# Designing a minibinder against shikimate kinase from Coxiella burnetii

Target, shikimate kinase: MKKNLTNIYLIGPMGAGKTSVGSQLAKLTKRILYDSDKEIEKRTGADIAWIFEMEGEAGFRRREREMIEALCKLDNIILATGGGVVLDEKNRQQISETGVVIYLTASIDTQLKRIGQKGEMRRPLFIKNNSKEKLQQLNEIRKPLYQAMADLVYPTDDLNPRQLATQILVDIKQTYSDL

Starting binder: DDDSDEDSEEEKDELYEQLEFFLEFYFIFWTAYKRAKADDDDDGDDESAEEAEEDKEAMEELKEIMRELRREILALD

In silico complex, binder last:
């Protein structure tokens, strides 16, 4: 068994706090935080909505797969993954083989509440046209994939990102002494 | 006192988290739009055409919101 599984991967649905927890983990460990969506935009020079318009979802998922492959070759990183990264079997394999997978869970109410607290003036969509139902359906499709990959699981409803990042590191050290 | 730098980093992290949130909804509405547009073309009823237009409006609004978020993130650099 390879002992150098030093990367920390954050998976989970949108609004679960992957970036906030990832940032705190990066501070505590002195590691670089990567965000897979942000890295795709840096490499392509285009925002992801534009990639979708030009190449469709299939084009974006192909670029996402290439980005995950590249990031998994790095050592000692924190990676906040886009919510759909787990849809691709190769992504799941490469992530599971190269680091500890942290699944951050959030109820649908927590996902909605988190954006409402900071984006109330920017929230045109959730009251209109089944946005909560659409989000719930998306969560149900992805949840089995998150569960199957997870090494450690943490609910993020009403949790402090610094406190959670600290607990994650304690748990990693107790479980995986080579980190 | 270094607390102001950490507050700026936290604000930036929250903006990126919001950006991810709206981007995932852009994906959801893109998929809904393509399905509604295919149904409208096939048996063209008013409900399918209205749904496609509503989904398209949501997509455009999300692009504007994400553009605003990107400007706010840039201003924190």
């Amino acid at each position: 068994m390879k002992k150098n599984l030093t990367n920390i991967y954050l998976i989970g649905p949108m609004g679960a706090g992957k970036t906030s927890v990832g940032s705190q983990l990066a501070k505590l460990t002195k590691r670089i935080l990567y965000d897979s969506d942000k890295e795709i935009e840096k490499r392509t020079g285009a925002d992801i909505a534009w990639i979708f318009e030009m190449e469709g979802e299939a084009g974006f998922r192909r670029r996402e797969r290439e980005m995950i492959e590249a990031l998994c070759k790095l050592d000692n990183i924190i990676l906040a993954t886009g919510g759909g990264v787990v849809l691709d079997e190769k992504n799941r394999q490469q992530i599971s083989e190269t680091g500890v997978v942290i699944y951050l869970t959030a109820s649908i109410d927590t996902q909605l509440k988190r954006i409402g607290q900071k984006g109330e003036m920017r929230r045109p969509l959730f009251i209109k046209n089944n946005s909560k139902e659409k989000l719930q359906q998306l969560n149900e499709i992805r949840k089995p994939l998150y569960q199957a990959m997870a090494d450690l699981v943490y609910p993020t409803d009403d949790l402090n990102p610094r406190q959670l990042a600290t607990q994650i590191l304690v748990d990693i050290k107790q479980t995986y002494s080579d980190l | 006192d270094d607390d102001s730098d950490e507050d700026s980093e936290e604000e930036k992290d929250e903006l990126y988290e919001q950006l991810e949130f709206f981007l995932e909804f852009y994906f959801i509405f893109w998929t809904a739009y393509k399905r509604a547009k295919a149904d409208d073309d096939d048996d063209g009823d008013d409900e399918s055409a209205e749904e496609a237009e509503e989904d398209k409006e949501a997509m455009e609004e999300l692009k504007e919101i994400m553009r605003e978020l990107r400007r706010e993130i840039l201003a924190l650099d």

All structures and binding effects described here were computed, and none were measured.

## The first helix and the target's phosphate-binding loop

The first mutant put tyrosine in place of the binder's Glu14, aspartate in place of Glu17 and threonine in place of Glu54. It was predicted to bind more tightly than the starting design and became the incumbent. On the binder's first helix, Glu17 had hydrogen-bonded to the backbone of the target's Gly17 and Ser20. The shorter Asp17 bonded to the backbone of Lys18, Thr19 and Ser20, where a target helix begins and exposed amide groups should welcome a carboxylate. Tyr14 bonded to the target's Gln117, whereas Glu14 had lacked a steady partner, and position 54 only grazed the target's Asn129 before and after. Asp17 offered a plausible explanation, but no substitution was tested alone.

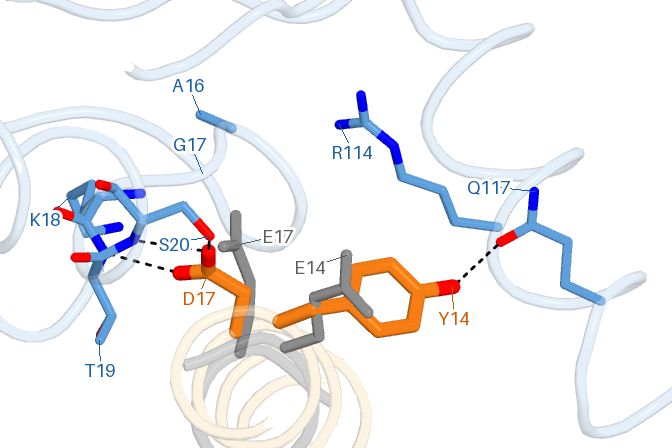
Aspartate in place of Glu17 and tyrosine in place of Glu14, with the target's Gly17 to Ser20 and Gln117; old side chains are gray, new ones orange and target residues blue. These views use one predicted model apiece and draw its polar contacts as dashes; the text follows the consensus of the predictions, so the two can differ.

With isoleucine in place of the binder's Phe21, predicted affinity was higher, and this mutant became the incumbent. The phenyl ring had rested against the target's Met14, Arg114 and Ile115. Isoleucine kept Met14 and Arg114 and met Gly15, while the binder's Glu20 also came against Met14. A compact hydrophobic side chain probably fitted this loop better than a broad ring.

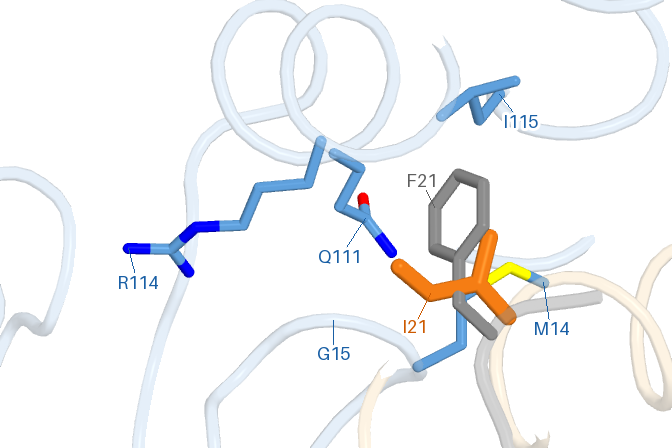
Isoleucine in place of Phe21, with the target's Met14, Gly15, Arg114 and Ile115.

Methionine in place of the binder's Leu15 left predicted affinity about the same, so leucine stayed. Leu15 had leaned on the target's Lys118, but methionine found no lasting contact, and the binder's Glu72 lost its salt bridge to that lysine. These contacts apparently contributed little.

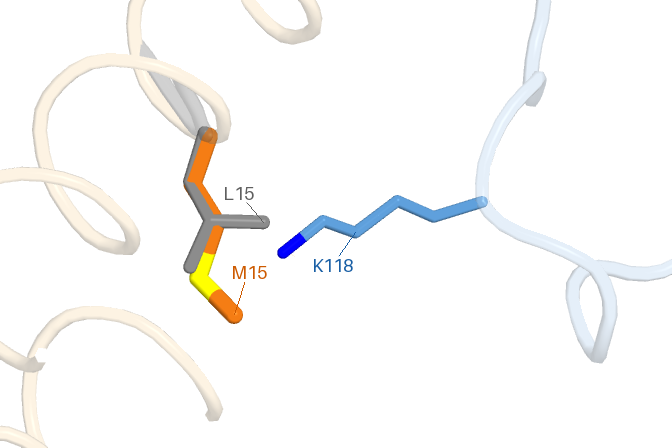
Methionine in place of Leu15, with the target's Lys118.

## The middle of the first helix and its surroundings

Serine in place of the binder's Gln18, valine in place of Glu24 and alanine in place of Glu57 gave a mutant predicted to bind more weakly than the incumbent, and it was dropped. Glu24 had lain against the target's Met14, hydrogen-bonded to the Gly83 backbone and formed a salt bridge with Arg142. Valine, which has no polar side-chain atoms, kept only Met14. Ser18 also gave up a bond to the target's Arg114 backbone, and Ala57 scarcely reached the target's Leu125, where glutamate had rested. Losing the carboxylate at 24 was a likely cost, though the other changes could have contributed.

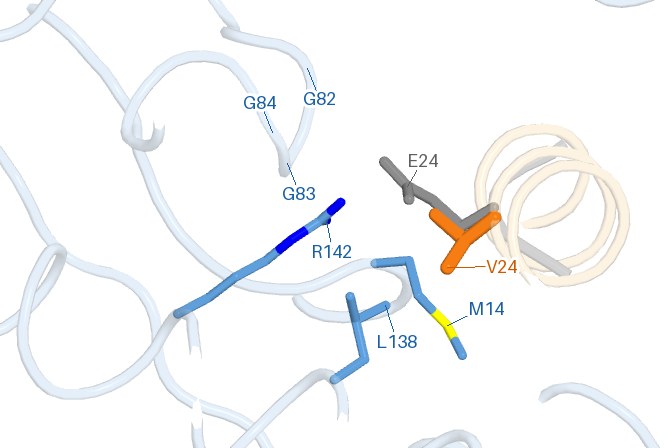
Valine in place of Glu24, with the target's Met14, Gly83 and Arg142.

The next mutant carried arginine in place of the binder's Leu23 and tryptophan in place of Phe25. Its predicted affinity was higher, and it took over as the incumbent. Leucine had touched only the target's Ile48. Arginine kept that contact, extended to Asp37 and formed a salt bridge with Glu41, bringing a positive charge to an acidic patch. Trp25 met the same target residues as phenylalanine had: Met14, Ile115, Phe126, Ser131 and Leu135. Its larger ring may have filled this mostly hydrophobic pocket better, but the two substitutions' contributions could not be separated.

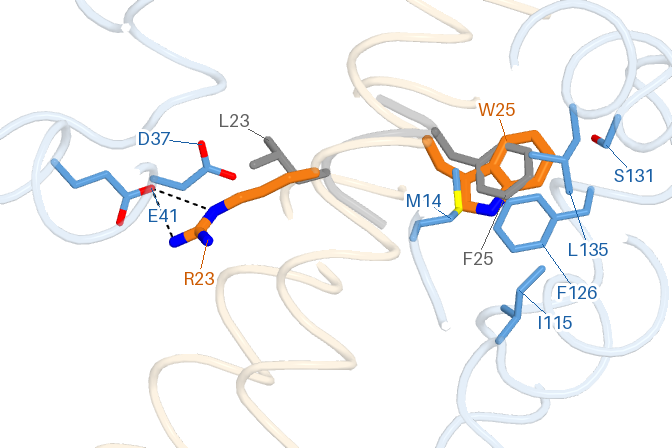
Tryptophan in place of Phe25 and arginine in place of Leu23, with the target's Met14, Asp37, Glu41, Phe126 and Leu135.

Tyrosine in place of the binder's Phe29, isoleucine in place of Leu62 and alanine in place of Glu64 made no clear difference to predicted affinity, and none was kept. Phe29 had packed against the target's Leu125, Asn129 and Lys134. Tyrosine retained Lys134 and shifted to Phe126, hydrogen-bonding to its backbone. On the second helix, position 62 likewise moved from the target's Leu125 to Phe126, while position 64 stayed clear of the target. The mutant seemed to trade contacts for others of similar worth.

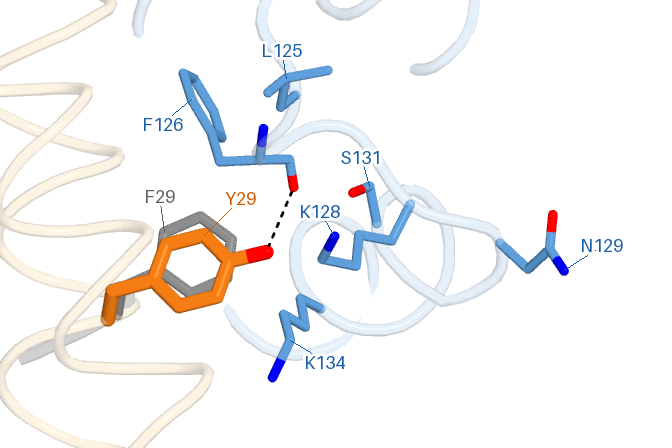
Tyrosine in place of Phe29, with the target's Leu125, Phe126, Asn129 and Lys134.

With aspartate in place of the binder's Glu24 and phenylalanine in place of Trp25, the design was predicted to bind more weakly, so the incumbent stood. Asp24 preserved the contact with the target's Met14 and the salt bridge to Arg142 but lost the bond to the Gly83 backbone, presumably because it was one carbon shorter. Phe25 touched the same partners as tryptophan with a smaller ring. The shorter acid, the smaller ring or both could have been responsible.

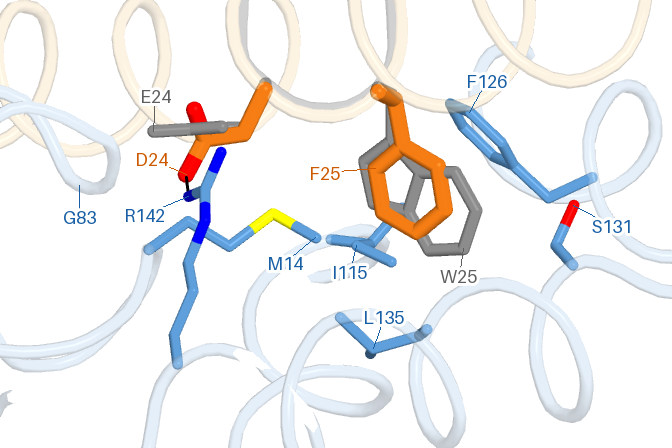
Phenylalanine in place of Trp25 and aspartate in place of Glu24, with the target's Met14, Gly83, Phe126, Leu135 and Arg142.

## The flanks of the interface and the second helix

A mutant with arginine in place of the binder's Glu11 and tyrosine in place of Ala58 was predicted to bind about as tightly as the incumbent and was not adopted. Arg11 could not keep glutamate's salt bridge to the target's Lys118 and found no other steady partner. On the second helix, Tyr58 lay against the target's Leu125, which alanine had only brushed. The effects were either small or offset one another.

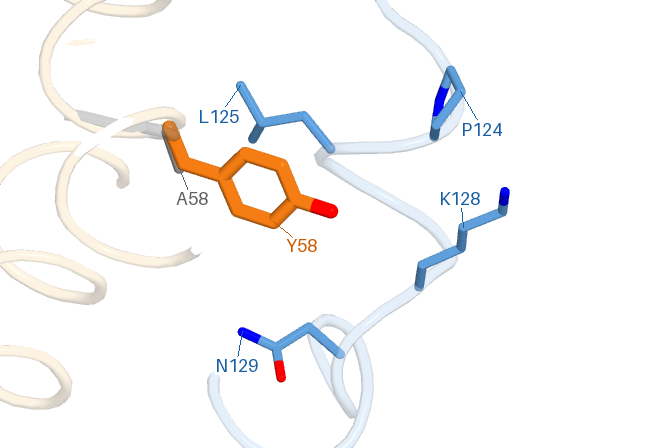
Tyrosine in place of Ala58, with the target's Pro124, Leu125 and Asn129.

Predicted affinity was also about the same with alanine in place of the binder's Asp13 and isoleucine in place of Phe27, and both were set aside. Ala13 still touched the target's Thr19 but lost the contact with Ser20 and the hydrogen bond to Ser23. Ile27 held on to the target's Phe52 without reaching Glu57 or Leu138, as the ring had. New polar contacts may have compensated, including those from the binder's Glu10 to the target's Gln24 and Lys27.

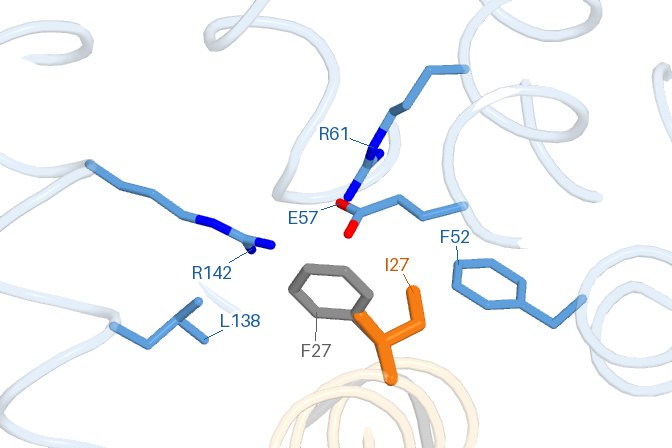
Isoleucine in place of Phe27, with the target's Phe52, Glu57 and Leu138.

Alanine in place of the binder's Asp13, tested alone, again left predicted affinity essentially unchanged and was not kept. The bond to the target's Ser23 disappeared, while the binder's Glu10 bonded to the target's Gln24 and the binder's Glu20 to the target's Gly83 backbone. The aspartate thus appeared dispensable, perhaps because water or other polar groups could make up for it.

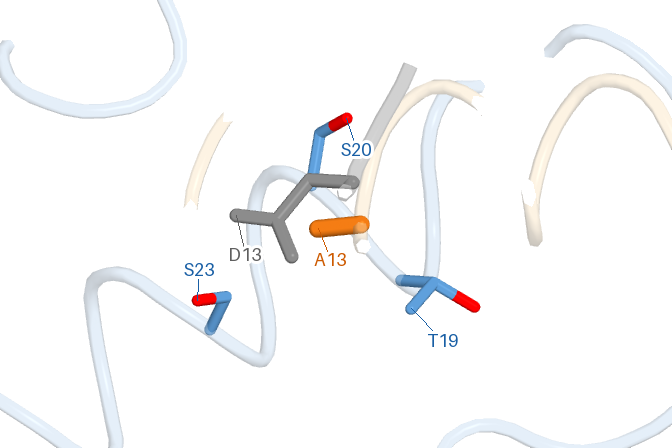
Alanine in place of Asp13, with the target's Thr19, Ser20 and Ser23.

On its own, tyrosine in place of the binder's Ala58 gave much the same predicted affinity, so alanine remained. The ring spread over the target's Leu125, Phe126 and Asn129 and hydrogen-bonded to Asn129, far exceeding alanine's reach. However, the binder's Phe29 lost its hold on the target's Leu125 and Asn129. The newcomer may simply have taken over surface that the binder already covered.

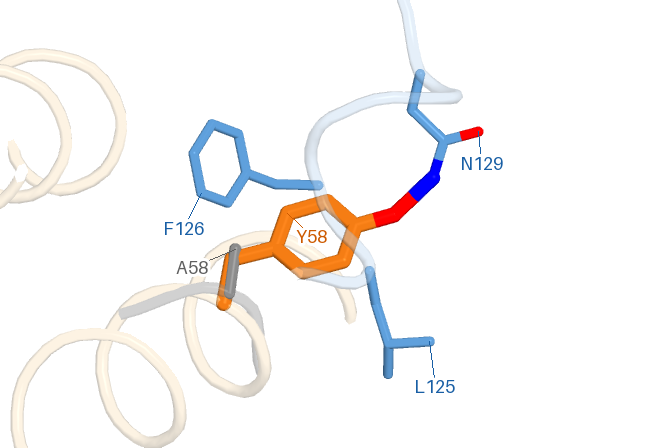
Tyrosine in place of Ala58, with the target's Leu125, Phe126 and Asn129.

Tyrosines in place of both the binder's Phe29 and Ala58 produced a mutant predicted to bind about as well as the incumbent, which was retained. Tyr29 again left the target's Leu125 and Asn129 to bond with the Phe126 backbone, and Tyr58 covered Leu125, Phe126 and Lys128. The binder's Arg70 lost its salt bridge to the target's Asp47. The contacts did not clearly explain why the added aromatic packing brought no benefit.

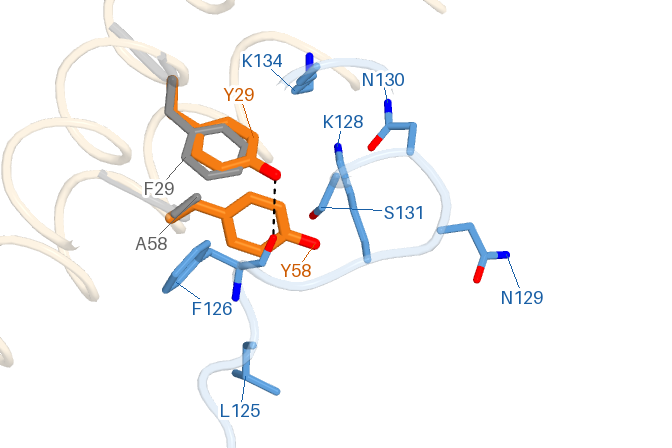
Tyrosines in place of Phe29 and Ala58, with the target's Leu125, Phe126, Lys128 and Lys134.

## Polar contacts along both helices

Phenylalanine in place of the binder's Glu24, together with glutamine in place of Ile65, gave a lower predicted affinity, and the mutant was discarded. Phe24 packed against the target's Met14, Leu135 and Leu138 but forfeited the bonds to Gly83 and Arg142. The binder's Asp17 also lost its bond to the target's Lys18 backbone, while position 65 only skimmed the target in either form. Valine, aspartate and phenylalanine at 24 had now all lost the Gly83 bond in mutants predicted to bind more weakly. This suggested that glutamate's length and charge both suited the site, although each replacement had come with other substitutions.

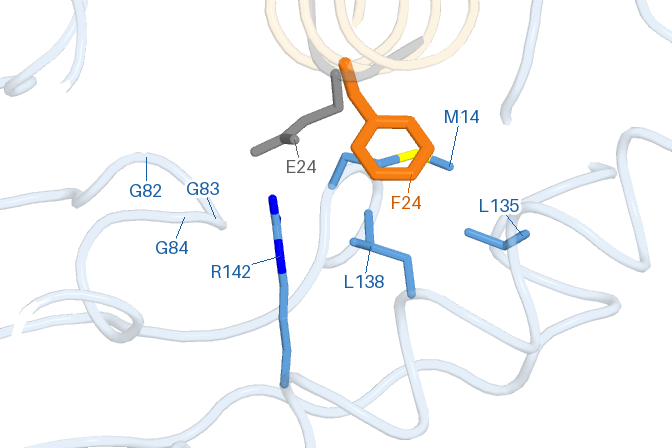
Phenylalanine in place of Glu24, with the target's Met14, Gly83, Leu135, Leu138 and Arg142.

Another mutant combined alanine in place of the binder's Asp13, phenylalanine in place of Tyr26 and isoleucine in place of Leu62. Predicted affinity stayed about level, and the incumbent was unchanged. Lacking a hydroxyl, Phe26 lost the hydrogen bond to the target's Glu53, but it still rested on Ala49 and Phe52 and now lay against Glu53. Ala13 again gave up the target's Ser23, and Ile62 again exchanged Leu125 for Phe126. The hydroxyl at 26 therefore seemed unnecessary while the ring remained.

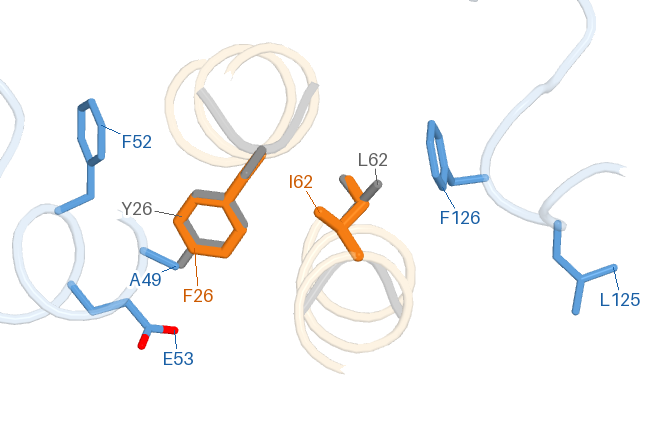
Phenylalanine in place of Tyr26 and isoleucine in place of Leu62, with the target's Ala49, Phe52, Glu53, Leu125 and Phe126.

With tyrosine in place of the binder's Arg70, the design was predicted to bind about as tightly as before, and arginine stayed. Salt bridges to the target's Glu41 and Asp47 gave way to packing against both and a hydrogen bond to Glu41. A positive charge was apparently optional here, possibly because the binder's Arg23 already paired with that glutamate.

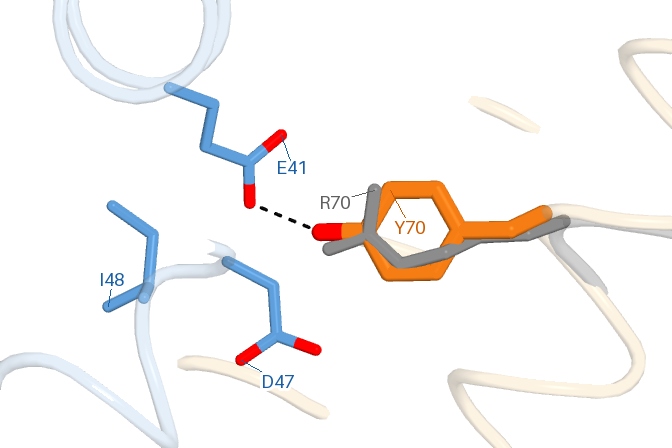
Tyrosine in place of Arg70, with the target's Glu41, Asp47 and Ile48.

## The interface as a whole

The best design was the incumbent carrying Tyr14, Asp17, Ile21, Arg23, Trp25 and Thr54. It was predicted to bind far more tightly than the starting binder, and its interface was modelled with confidence.

Final binder: DDDSDEDSEEEKDYLYDQLEIFREWYFIFWTAYKRAKADDDDDGDDESAEEAETDKEAMEELKEIMRELRREILALD

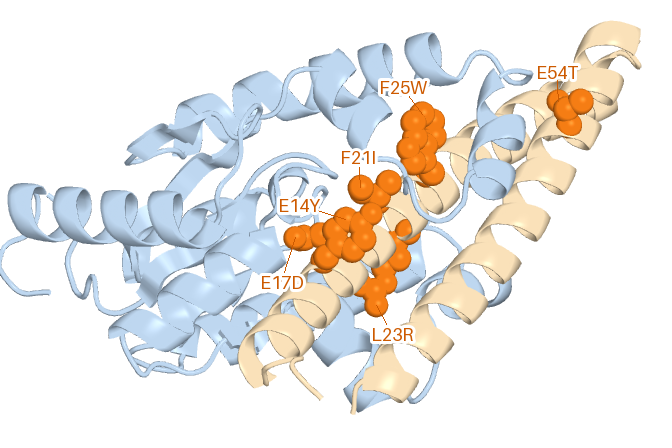
The whole final complex, with the target in pale blue, the binder in pale orange and side chains that differ from the start as orange spheres.

The predictions favored an interface carried mainly by the binder's first helix. They supported a short acid at 17 for the backbone of the target's Lys18 to Ser20, a compact hydrophobe at 21 beside Met14 and Gly15, and glutamate at 24 to reach both Gly83 and Arg142. They also supported arginine at 23 toward the target's Asp37 and Glu41, and tryptophan at 25 in the pocket lined by Met14, Ile115, Phe126 and Leu135. Of these preferences, only isoleucine at 21 was isolated, and Tyr14 and Thr54 may have helped or merely accompanied Asp17.

The binder's positions 13, 15, 58 and 70 tolerated the substitutions tried, and extra aromatic bulk near the target's Leu125 and Phe126 brought no predicted gain. Above all, the predictions argued against shortening the binder's Glu24 or exchanging it for a hydrophobic side chain, even one that made new contacts.